Student: The target is an LCCL domain-containing protein from Rhodobacterales.

Target sequence: MQQTTKSWLATGLCLGVLSIATSGDALASDLPDCPIQFAARGDAEPFSTEPFDCHCTAEARNLRGGYAYGSGPYDGISNICMVALHAGATGKDGGDVHVIPGPGLESYTGTLANGVFSADWEWPSQFGAFDVVPYPGN

Starting binder: MLEEIEKEVKELVEKAGRPVSVSSKISKDERHLVLLIRGKRNEETTRYLEELSPEIEELLKKFENIGALPNVVPHGEDVVLIVMVEVLN

Co-folded model of the target and the binder:
Amino acid sequence: MQQTTKSWLATGLCLGVLSIATSGDALASDLPDCPIQFAARGDAEPFSTEPFDCHCTAEARNLRGGYAYGSGPYDGISNICMVALHAGATGKDGGDVHVIPGPGLESYTGTLANGVFSADWEWPSQFGAFDVVPYPGN
Amino acid sequence: MLEEIEKEVKELVEKAGRPVSVSSKISKDERHLVLLIRGKRNEETTRYLEELSPEIEELLKKFENIGALPNVVPHGEDVVLIVMVEVLN
Repeated sequence: MQQTTKSWLATGLCLGVLSIATSGDALASDLPDCPIQFAARGDAEPFSTEPFDCHCTAEARNLRGGYAYGSGPYDGISNICMVALHAGATGKDGGDVHVIPGPGLESYTGTLANGVFSADWEWPSQFGAFDVVPYPGN
Repeated sequence: MLEEIEKEVKELVEKAGRPVSVSSKISKDERHLVLLIRGKRNEETTRYLEELSPEIEELLKKFENIGALPNVVPHGEDVVLIVMVEVLN
């Protein structure tokens, strides 16, 4: 039927195409992209307080509103993927995370952690708070 | 500059006379302004907030070196337009 052995001359072209597709596909996450801000998660599950899993990229961390407020827990206006780096749930290249909603605080104190400054935020939480930990299936 | 943006957005919303509230905060380092325009979660208010988003983006064009991301999100029995304004270098 089809050959089961690879011809290294013929597969050079096929490997080129497969390498491009395989590289992208092999590194892709099965999880949906994280919402940019925790407060903006309403499109997925309005009013939900359930933990959820999502994928962070370095690009998502740097989009508009790419700030973290607090040092655990974080204010709900914070960028989820910036919080992920600040909290040590991912490295600088992103990864899969587990997001844990929690009750909001009256104010937040920023810190330096994992190369990221988070900010003070002296406004009682309008959208609760959250923490981010590594996705447990990794 | 963020104080002027805060004032102009509040005036735009107050002029419309809709049953919404506005609250806002400028960060201590004066690099962020967050505005929340909140009303009851019904079709009329949601449509107003969705139409308000591009009006705010247009208003912000007269300011240099800022970024903004208006988002209309449900929150409990409310609907909220979140406007985060940041100073870009």

Tutor: All structures and outcomes here are computed, with no experimental confirmation.

Student: What happens on mutating the binder's histidine 75 to lysine?

Tutor: His75, on strand 3, rests against target Phe127. Predicted affinity decreases sharply, so the starting design remains the template, which only a better variant replaces. Lysine keeps that contact and hydrogen-bonds to the backbone of target Gln126, leaving the loss unexplained.

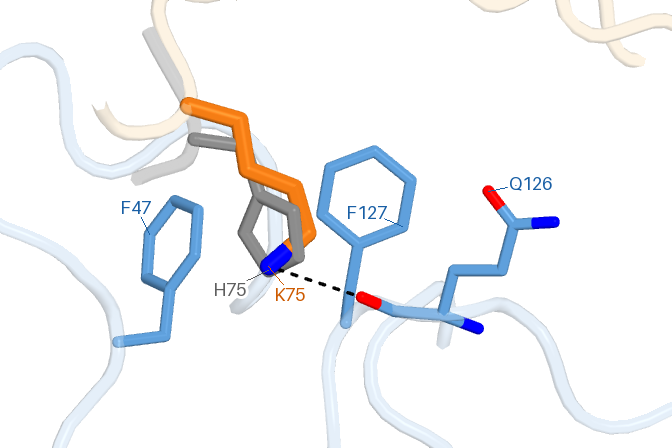
Histidine 75 to lysine, with the old side chain gray, the new one orange, and target Phe47, Gln126 and Phe127 blue. Only one of the repeated predictions is pictured each time, with dashes for its possible hydrogen bonds; the discussion ignores those that don't recur across predictions.

Student: And asparagine 71 to alanine with glutamate 86 to aspartate?

Tutor: Asn71, on strand 3, grazes target Gln37 and Ala40; Glu86, on strand 4, grazes Arg64, Gly65 and Tyr67. The pair is predicted to be deleterious. Asp86 gains a hydrogen bond to target Tyr69 while binder His32 loses its own, possibly a poor trade.

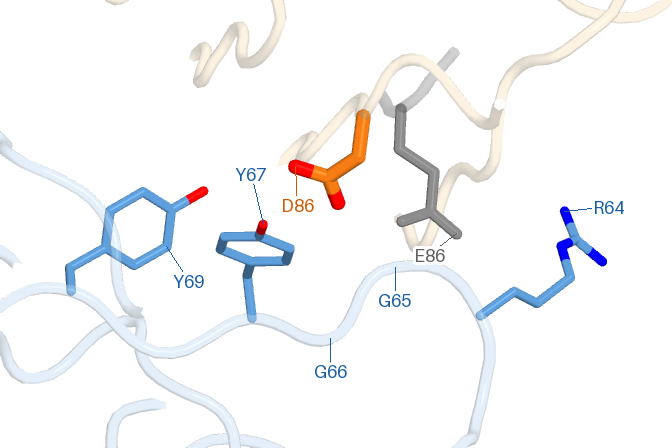
Glutamate 86 to aspartate, near target Arg64, Tyr67 and Tyr69.

Student: What about leucine 36 to isoleucine?

Tutor: From strand 2, Leu36 meets target Trp123, Gln126 and Phe127. Predicted affinity decreases. Isoleucine keeps the same partners, but branching nearer the backbone may fit them less well.

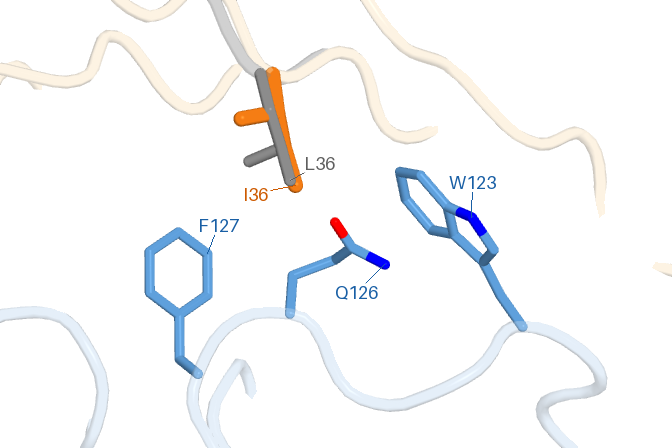
Leucine 36 to isoleucine, with target Trp123, Gln126 and Phe127.

Student: Lysine 15 to alanine with methionine 84 to isoleucine?

Tutor: Lys15, on helix 1, has no lasting target contact; Met84, on strand 4, touches target Ile77. Predicted affinity increases, and both mutations enter the template. Ala15 stays uninvolved and Ile84 only brushes target Gln37, Gly65, Tyr69 and Ile77. Alanine suits helices and isoleucine strands, so either might steady the fold.

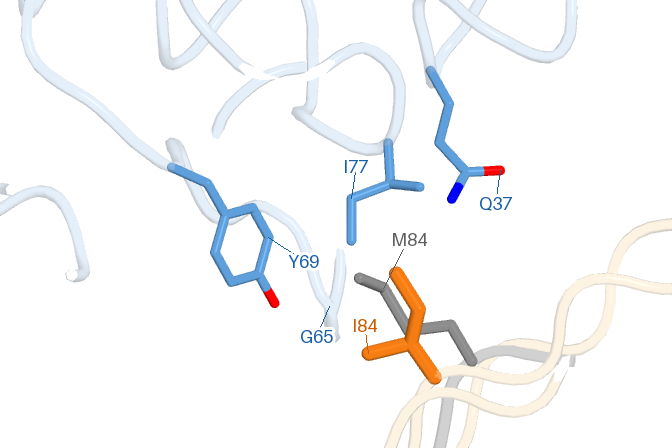
Methionine 84 to isoleucine, among target Gln37, Gly65, Tyr69 and Ile77.

Student: How does serine 27 to valine fare?

Tutor: This loop serine lies against target Trp121. The mutation is predicted to be strongly deleterious. Valine loses that contact, merely skimming target Tyr69, Ala119 and Asp120, and binder His32 loses its hydrogen bond. The site may need a small side chain.

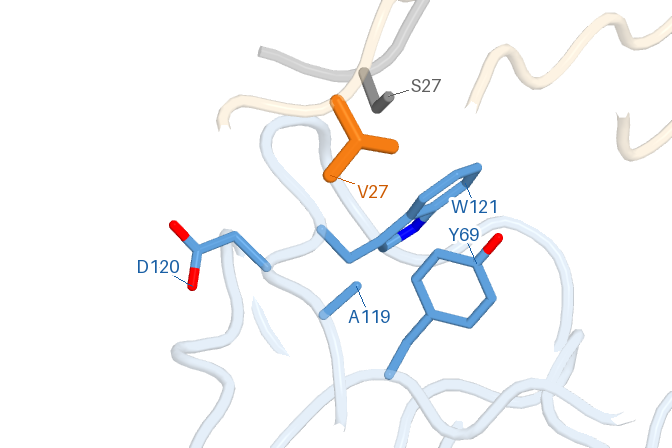
Serine 27 to valine, with target Tyr69, Ala119, Asp120 and Trp121.

Student: Serine 24 to valine plus isoleucine 26 to lysine?

Tutor: These strand 1 residues lightly touch target Trp123 and Trp121, respectively. Predicted affinity decreases. Val24 keeps its light contact, while Lys26 makes no stable one. Losing a hydrophobic strand residue may matter, but the two effects cannot be separated.

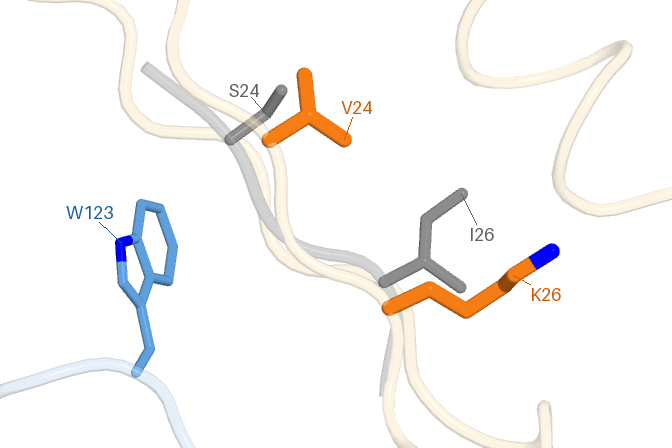
Serine 24 to valine and isoleucine 26 to lysine, near target Trp123.

Student: What does lysine 25 to leucine do?

Tutor: Lys25, on strand 1, lies against target Trp121 and Trp123. The change is predicted to be deleterious. Leucine touches both rings too, but lacks the positive charge that can attract an aromatic face, a plausible cause.

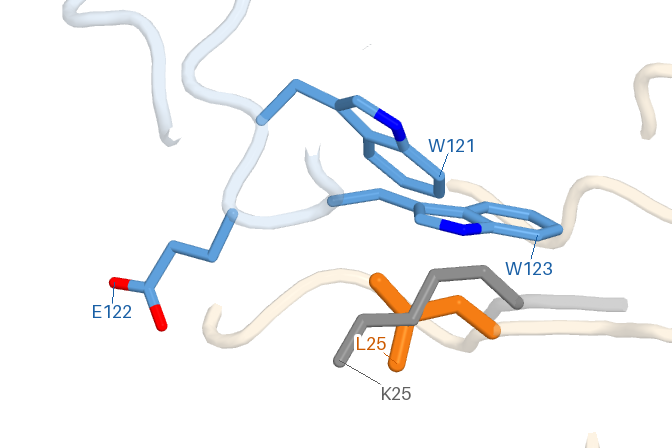
Lysine 25 to leucine, beside target Trp121, Glu122 and Trp123.

Student: And histidine 32 to tyrosine with valine 73 to isoleucine?

Tutor: His32, on strand 2, contacts target Tyr67 and hydrogen-bonds to Tyr69; Val73, on strand 3, meets target Ala40 and Phe127. There is a large decrease in predicted affinity. Tyr32 touches target Tyr67 and Ala119, and Ile73 touches Ala39 and Ala40. Losing either Tyr69 or Phe127 as a partner could be responsible.

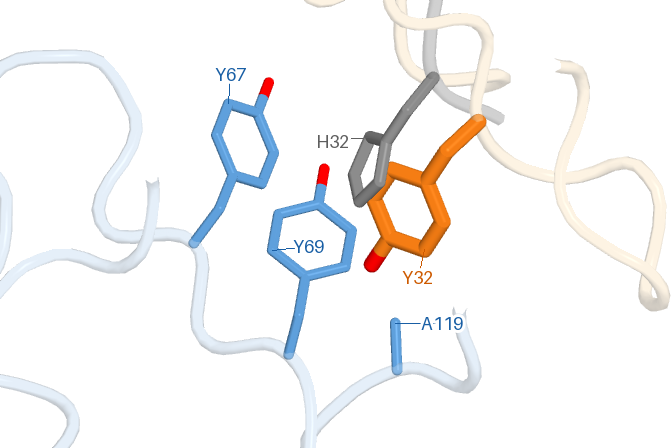
Histidine 32 to tyrosine, with target Tyr67, Tyr69 and Ala119.

Student: Arginine 31 to lysine with valine 80 to phenylalanine?

Tutor: Loop residue Arg31 grazes target Tyr67, and Val80, on strand 4, contacts target Phe127. Predicted affinity decreases. Lys31 has no stable partner, while Phe80 still meets Phe127. Its extra bulk may fit poorly, though neither mutation is isolated.

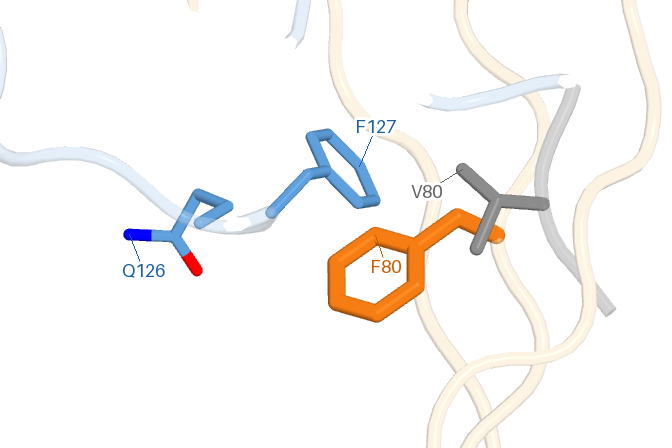
Valine 80 to phenylalanine, beside target Gln126 and Phe127.

Student: What about alanine 68 to serine with glutamate 86 to valine?

Tutor: Ala68, on strand 3, has no persistent contact; in this template Glu86 hydrogen-bonds to target Tyr67 and the Gly65 backbone. This variant is predicted to be beneficial and becomes the template. Ser68 brushes target Arg64 and Gly65, and Val86 rests on Tyr67. Valine may cover the ring without the cost of burying a charge, although serine could also contribute.

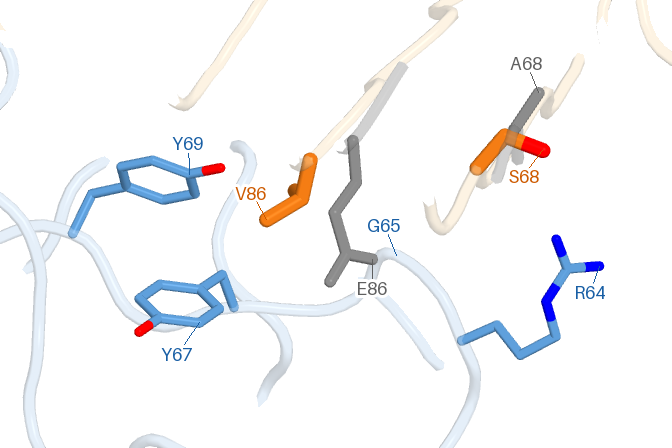
Glutamate 86 to valine and alanine 68 to serine, with target Arg64, Gly65, Tyr67 and Tyr69.

Student: Arginine 38 to tryptophan plus asparagine 71 to tyrosine?

Tutor: Arg38, on strand 2, skims target Gln126, and Asn71 now hydrogen-bonds to target Gln37. Predicted affinity decreases greatly. The binder cannot be placed reliably, so its new contacts are unknown; crowding by the large rings is only a guess.

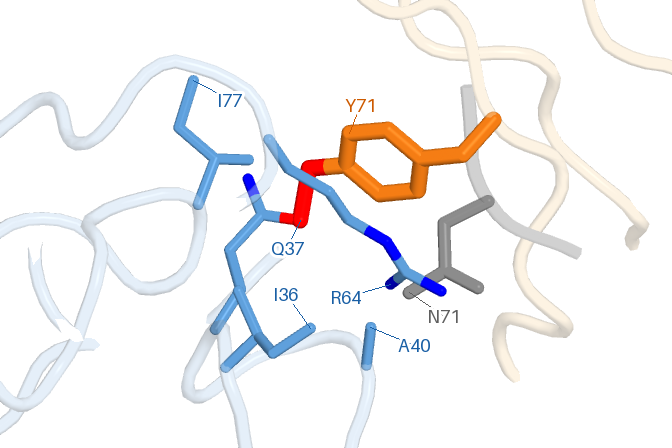
Asparagine 71 to tyrosine, with target Ile36, Gln37 and Ala40.

Student: And leucine 69 to phenylalanine?

Tutor: Leu69, on strand 3, sits against target Ile36 and Gln37. The mutation is predicted to be neutral and is not kept. Phenylalanine instead meets target Arg64, Gly65 and Tyr67, while binder Ile84 leaves target Ile77, so gains and losses may cancel.

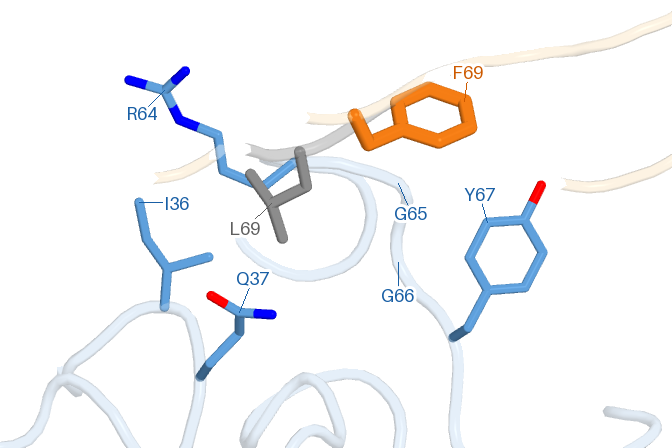
Leucine 69 to phenylalanine, among target Ile36, Gln37, Arg64 and Tyr67.

Student: Serine 24 to alanine?

Tutor: Ser24 makes only glancing contact with target Trp123. Predicted affinity is essentially unchanged, and the template stays. Alanine makes the same contact, suggesting that the hydroxyl matters little.

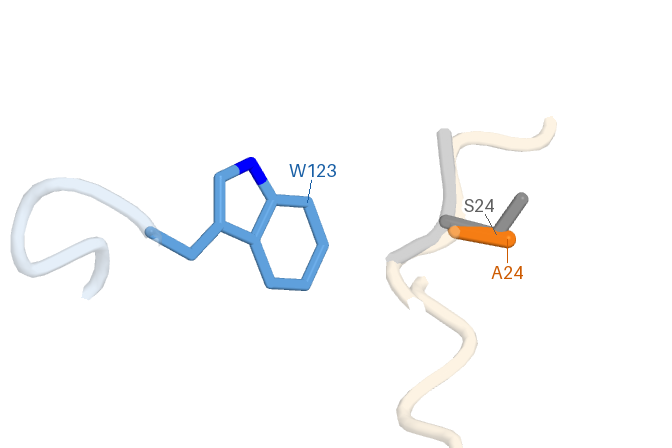
Serine 24 to alanine, beside target Trp123.

Student: How about histidine 32 to methionine with isoleucine 82 to tryptophan?

Tutor: His32 contacts target Tyr67, Tyr69 and Ala119; Ile82, on strand 4, meets target Phe127. Together they are predicted to be strongly deleterious. The binder shifts, with Met32 touching target Tyr67, Tyr69, Ile77 and Trp121, and Trp82 touching Ala39 and Phe127. The lost hydrogen bond to Tyr69, the added bulk, or both may be to blame.

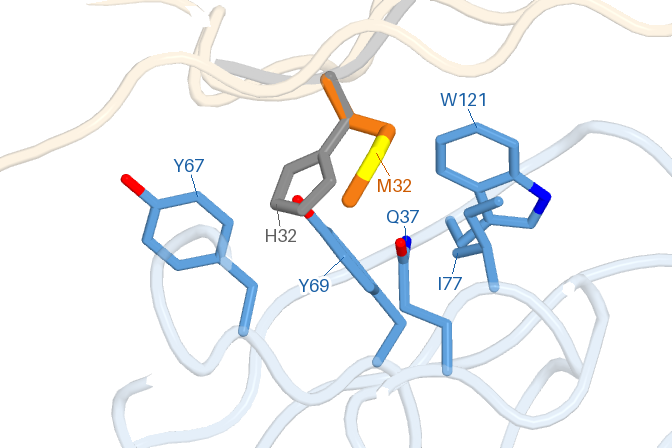
Histidine 32 to methionine, with the old binder overlaid on the new pose near target Tyr67, Tyr69, Ile77 and Trp121.

Student: Lysine 25 to methionine?

Tutor: Lys25 still rests on target Trp121 and Trp123. Predicted affinity decreases. Methionine keeps both contacts, and binder Arg38 and His75 even gain hydrogen bonds to target Gln126. As with leucine, the missing charge is the likely cost.

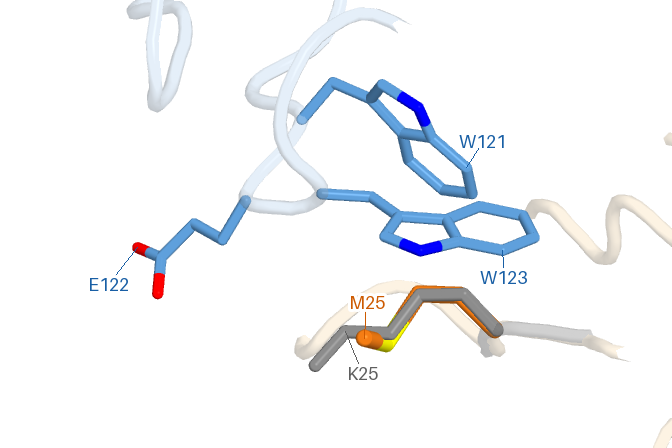
Lysine 25 to methionine, beside target Trp121, Glu122 and Trp123.

Student: What of serine 27 to tyrosine with isoleucine 66 to methionine?

Tutor: Ser27 touches target Trp121, while Ile66, on strand 3, has no regular partner. Predicted affinity decreases steeply. Met66 gains none, but Tyr27 reaches target Ala119 and hydrogen-bonds to the Asp120 backbone. The binder shifts, and its Lys25 trades target Trp121 for Glu122. This again suggests limited room at position 27.

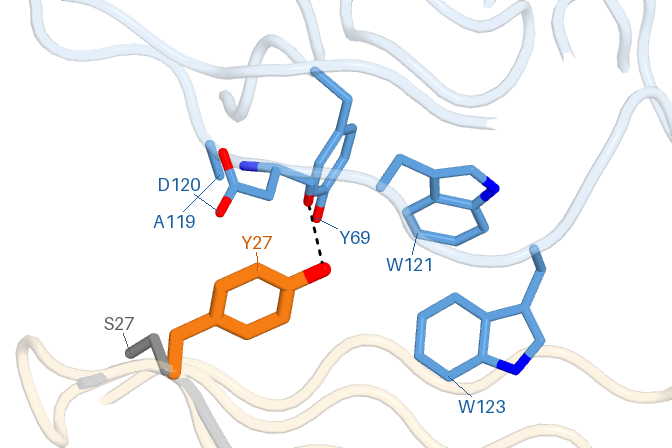
Serine 27 to tyrosine, with the old binder overlaid on the new pose near target Ala119, Asp120 and Trp121.

Student: And isoleucine 82 to tryptophan alone?

Tutor: Ile82 lies against target Phe127. Even alone, the mutation is predicted to be strongly deleterious. Tryptophan keeps Phe127 and adds target Ala39, but is probably too large to sit comfortably. The earlier pairing therefore says little about methionine at binder position 32.

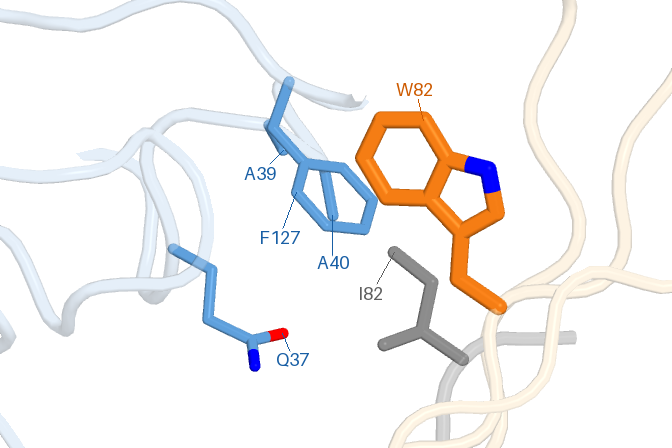
Isoleucine 82 to tryptophan, among target Gln37, Ala39, Ala40 and Phe127.

Student: Histidine 32 to methionine with isoleucine 84 to glycine?

Tutor: His32 hydrogen-bonds to target Tyr69 and touches Tyr67 and Ala119; Ile84 meets target Ile77. A large decrease in predicted affinity follows. Met32 keeps both tyrosines without the hydrogen bond, Gly84 holds no contact, and binder Ser27 leaves target Trp121. Glycine may also loosen the strand, so either mutation could be responsible.

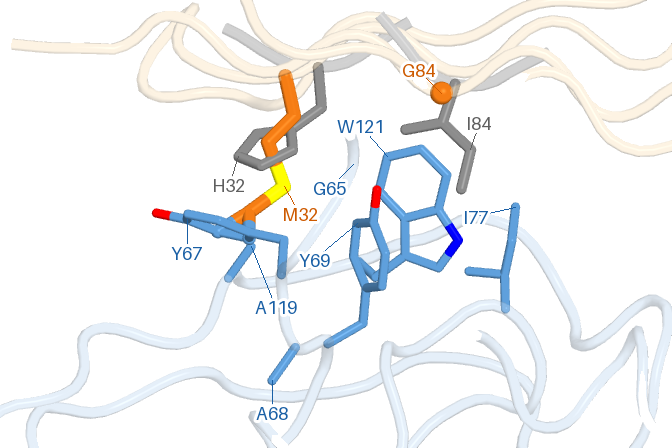
Histidine 32 to methionine and isoleucine 84 to glycine, with target Tyr67, Tyr69, Ile77 and Trp121.

Student: What does leucine 88 to glutamate do?

Tutor: Leu88 sits in a loop without lasting target contact. Predicted affinity increases, and the mutation joins the template. Glu88 forms a salt bridge with target Arg64, which apparently outweighs the loss of one between binder Lys28 and target Glu122.

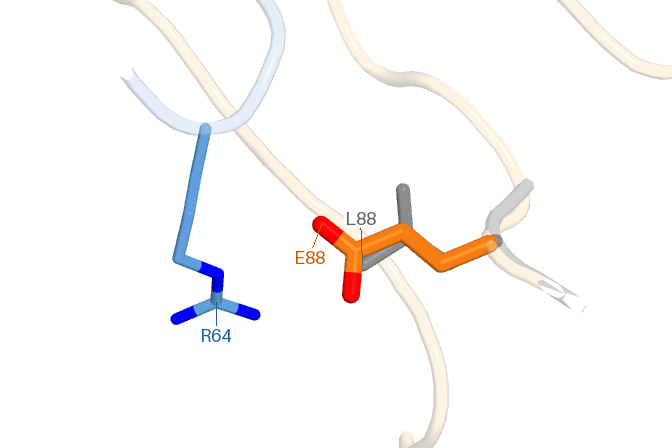
Leucine 88 to glutamate, beside target Arg64.

Student: Which design is best overall?

Tutor: The one carrying Ala15, Ser68, Ile84, Val86 and Glu88. Its predicted affinity is far above that of the starting binder, and its interface is modelled with confidence.

Final binder: MLEEIEKEVKELVEAAGRPVSVSSKISKDERHLVLLIRGKRNEETTRYLEELSPEIEELLKKFENIGSLPNVVPHGEDVVLIVIVVVEN

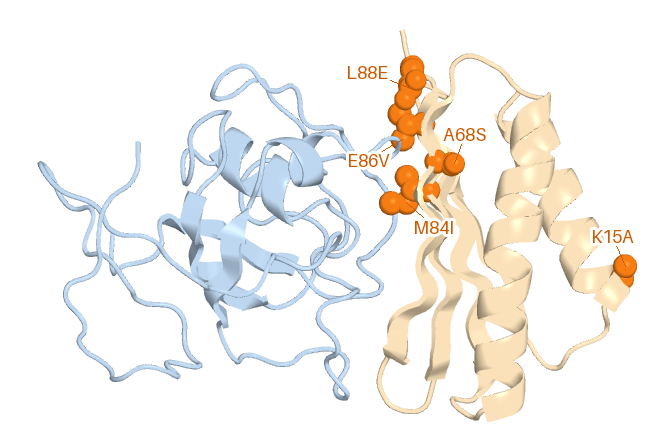
The final complex, with the target pale blue, the binder pale orange, and side chains that differ from the start as orange spheres.

Student: So what does this target want from a binder?

Tutor: The predictions favor strands that cover its aromatic residues with moderately sized aliphatic side chains. Binder Val34 and Leu36 cover the patch around target Trp123, binder Val80 and Ile82 meet target Phe127, and binder Val86 meets target Tyr67. Binder Ile84 likewise rests on target Ile77, though it and Val86 each arrive with a second mutation.

They also favor particular polar partners: a positive Lys25 against the target's Trp121 and Trp123, a small Ser27 beside that Trp121, His75 at target Phe127, and an acidic residue 88 facing target Arg64. The hydrogen bonds from binder His32 and Asn71 to target Tyr69 and Gln37 look worth keeping, although that evidence comes only from paired mutations.

In the binder, they disfavor hydrophobic replacements for Lys25, larger residues at 27, isoleucine at 36, lysine at 75 and tryptophan at 82. Added contacts alone are a poor guide to predicted affinity here, where size, shape and charge appear to matter more.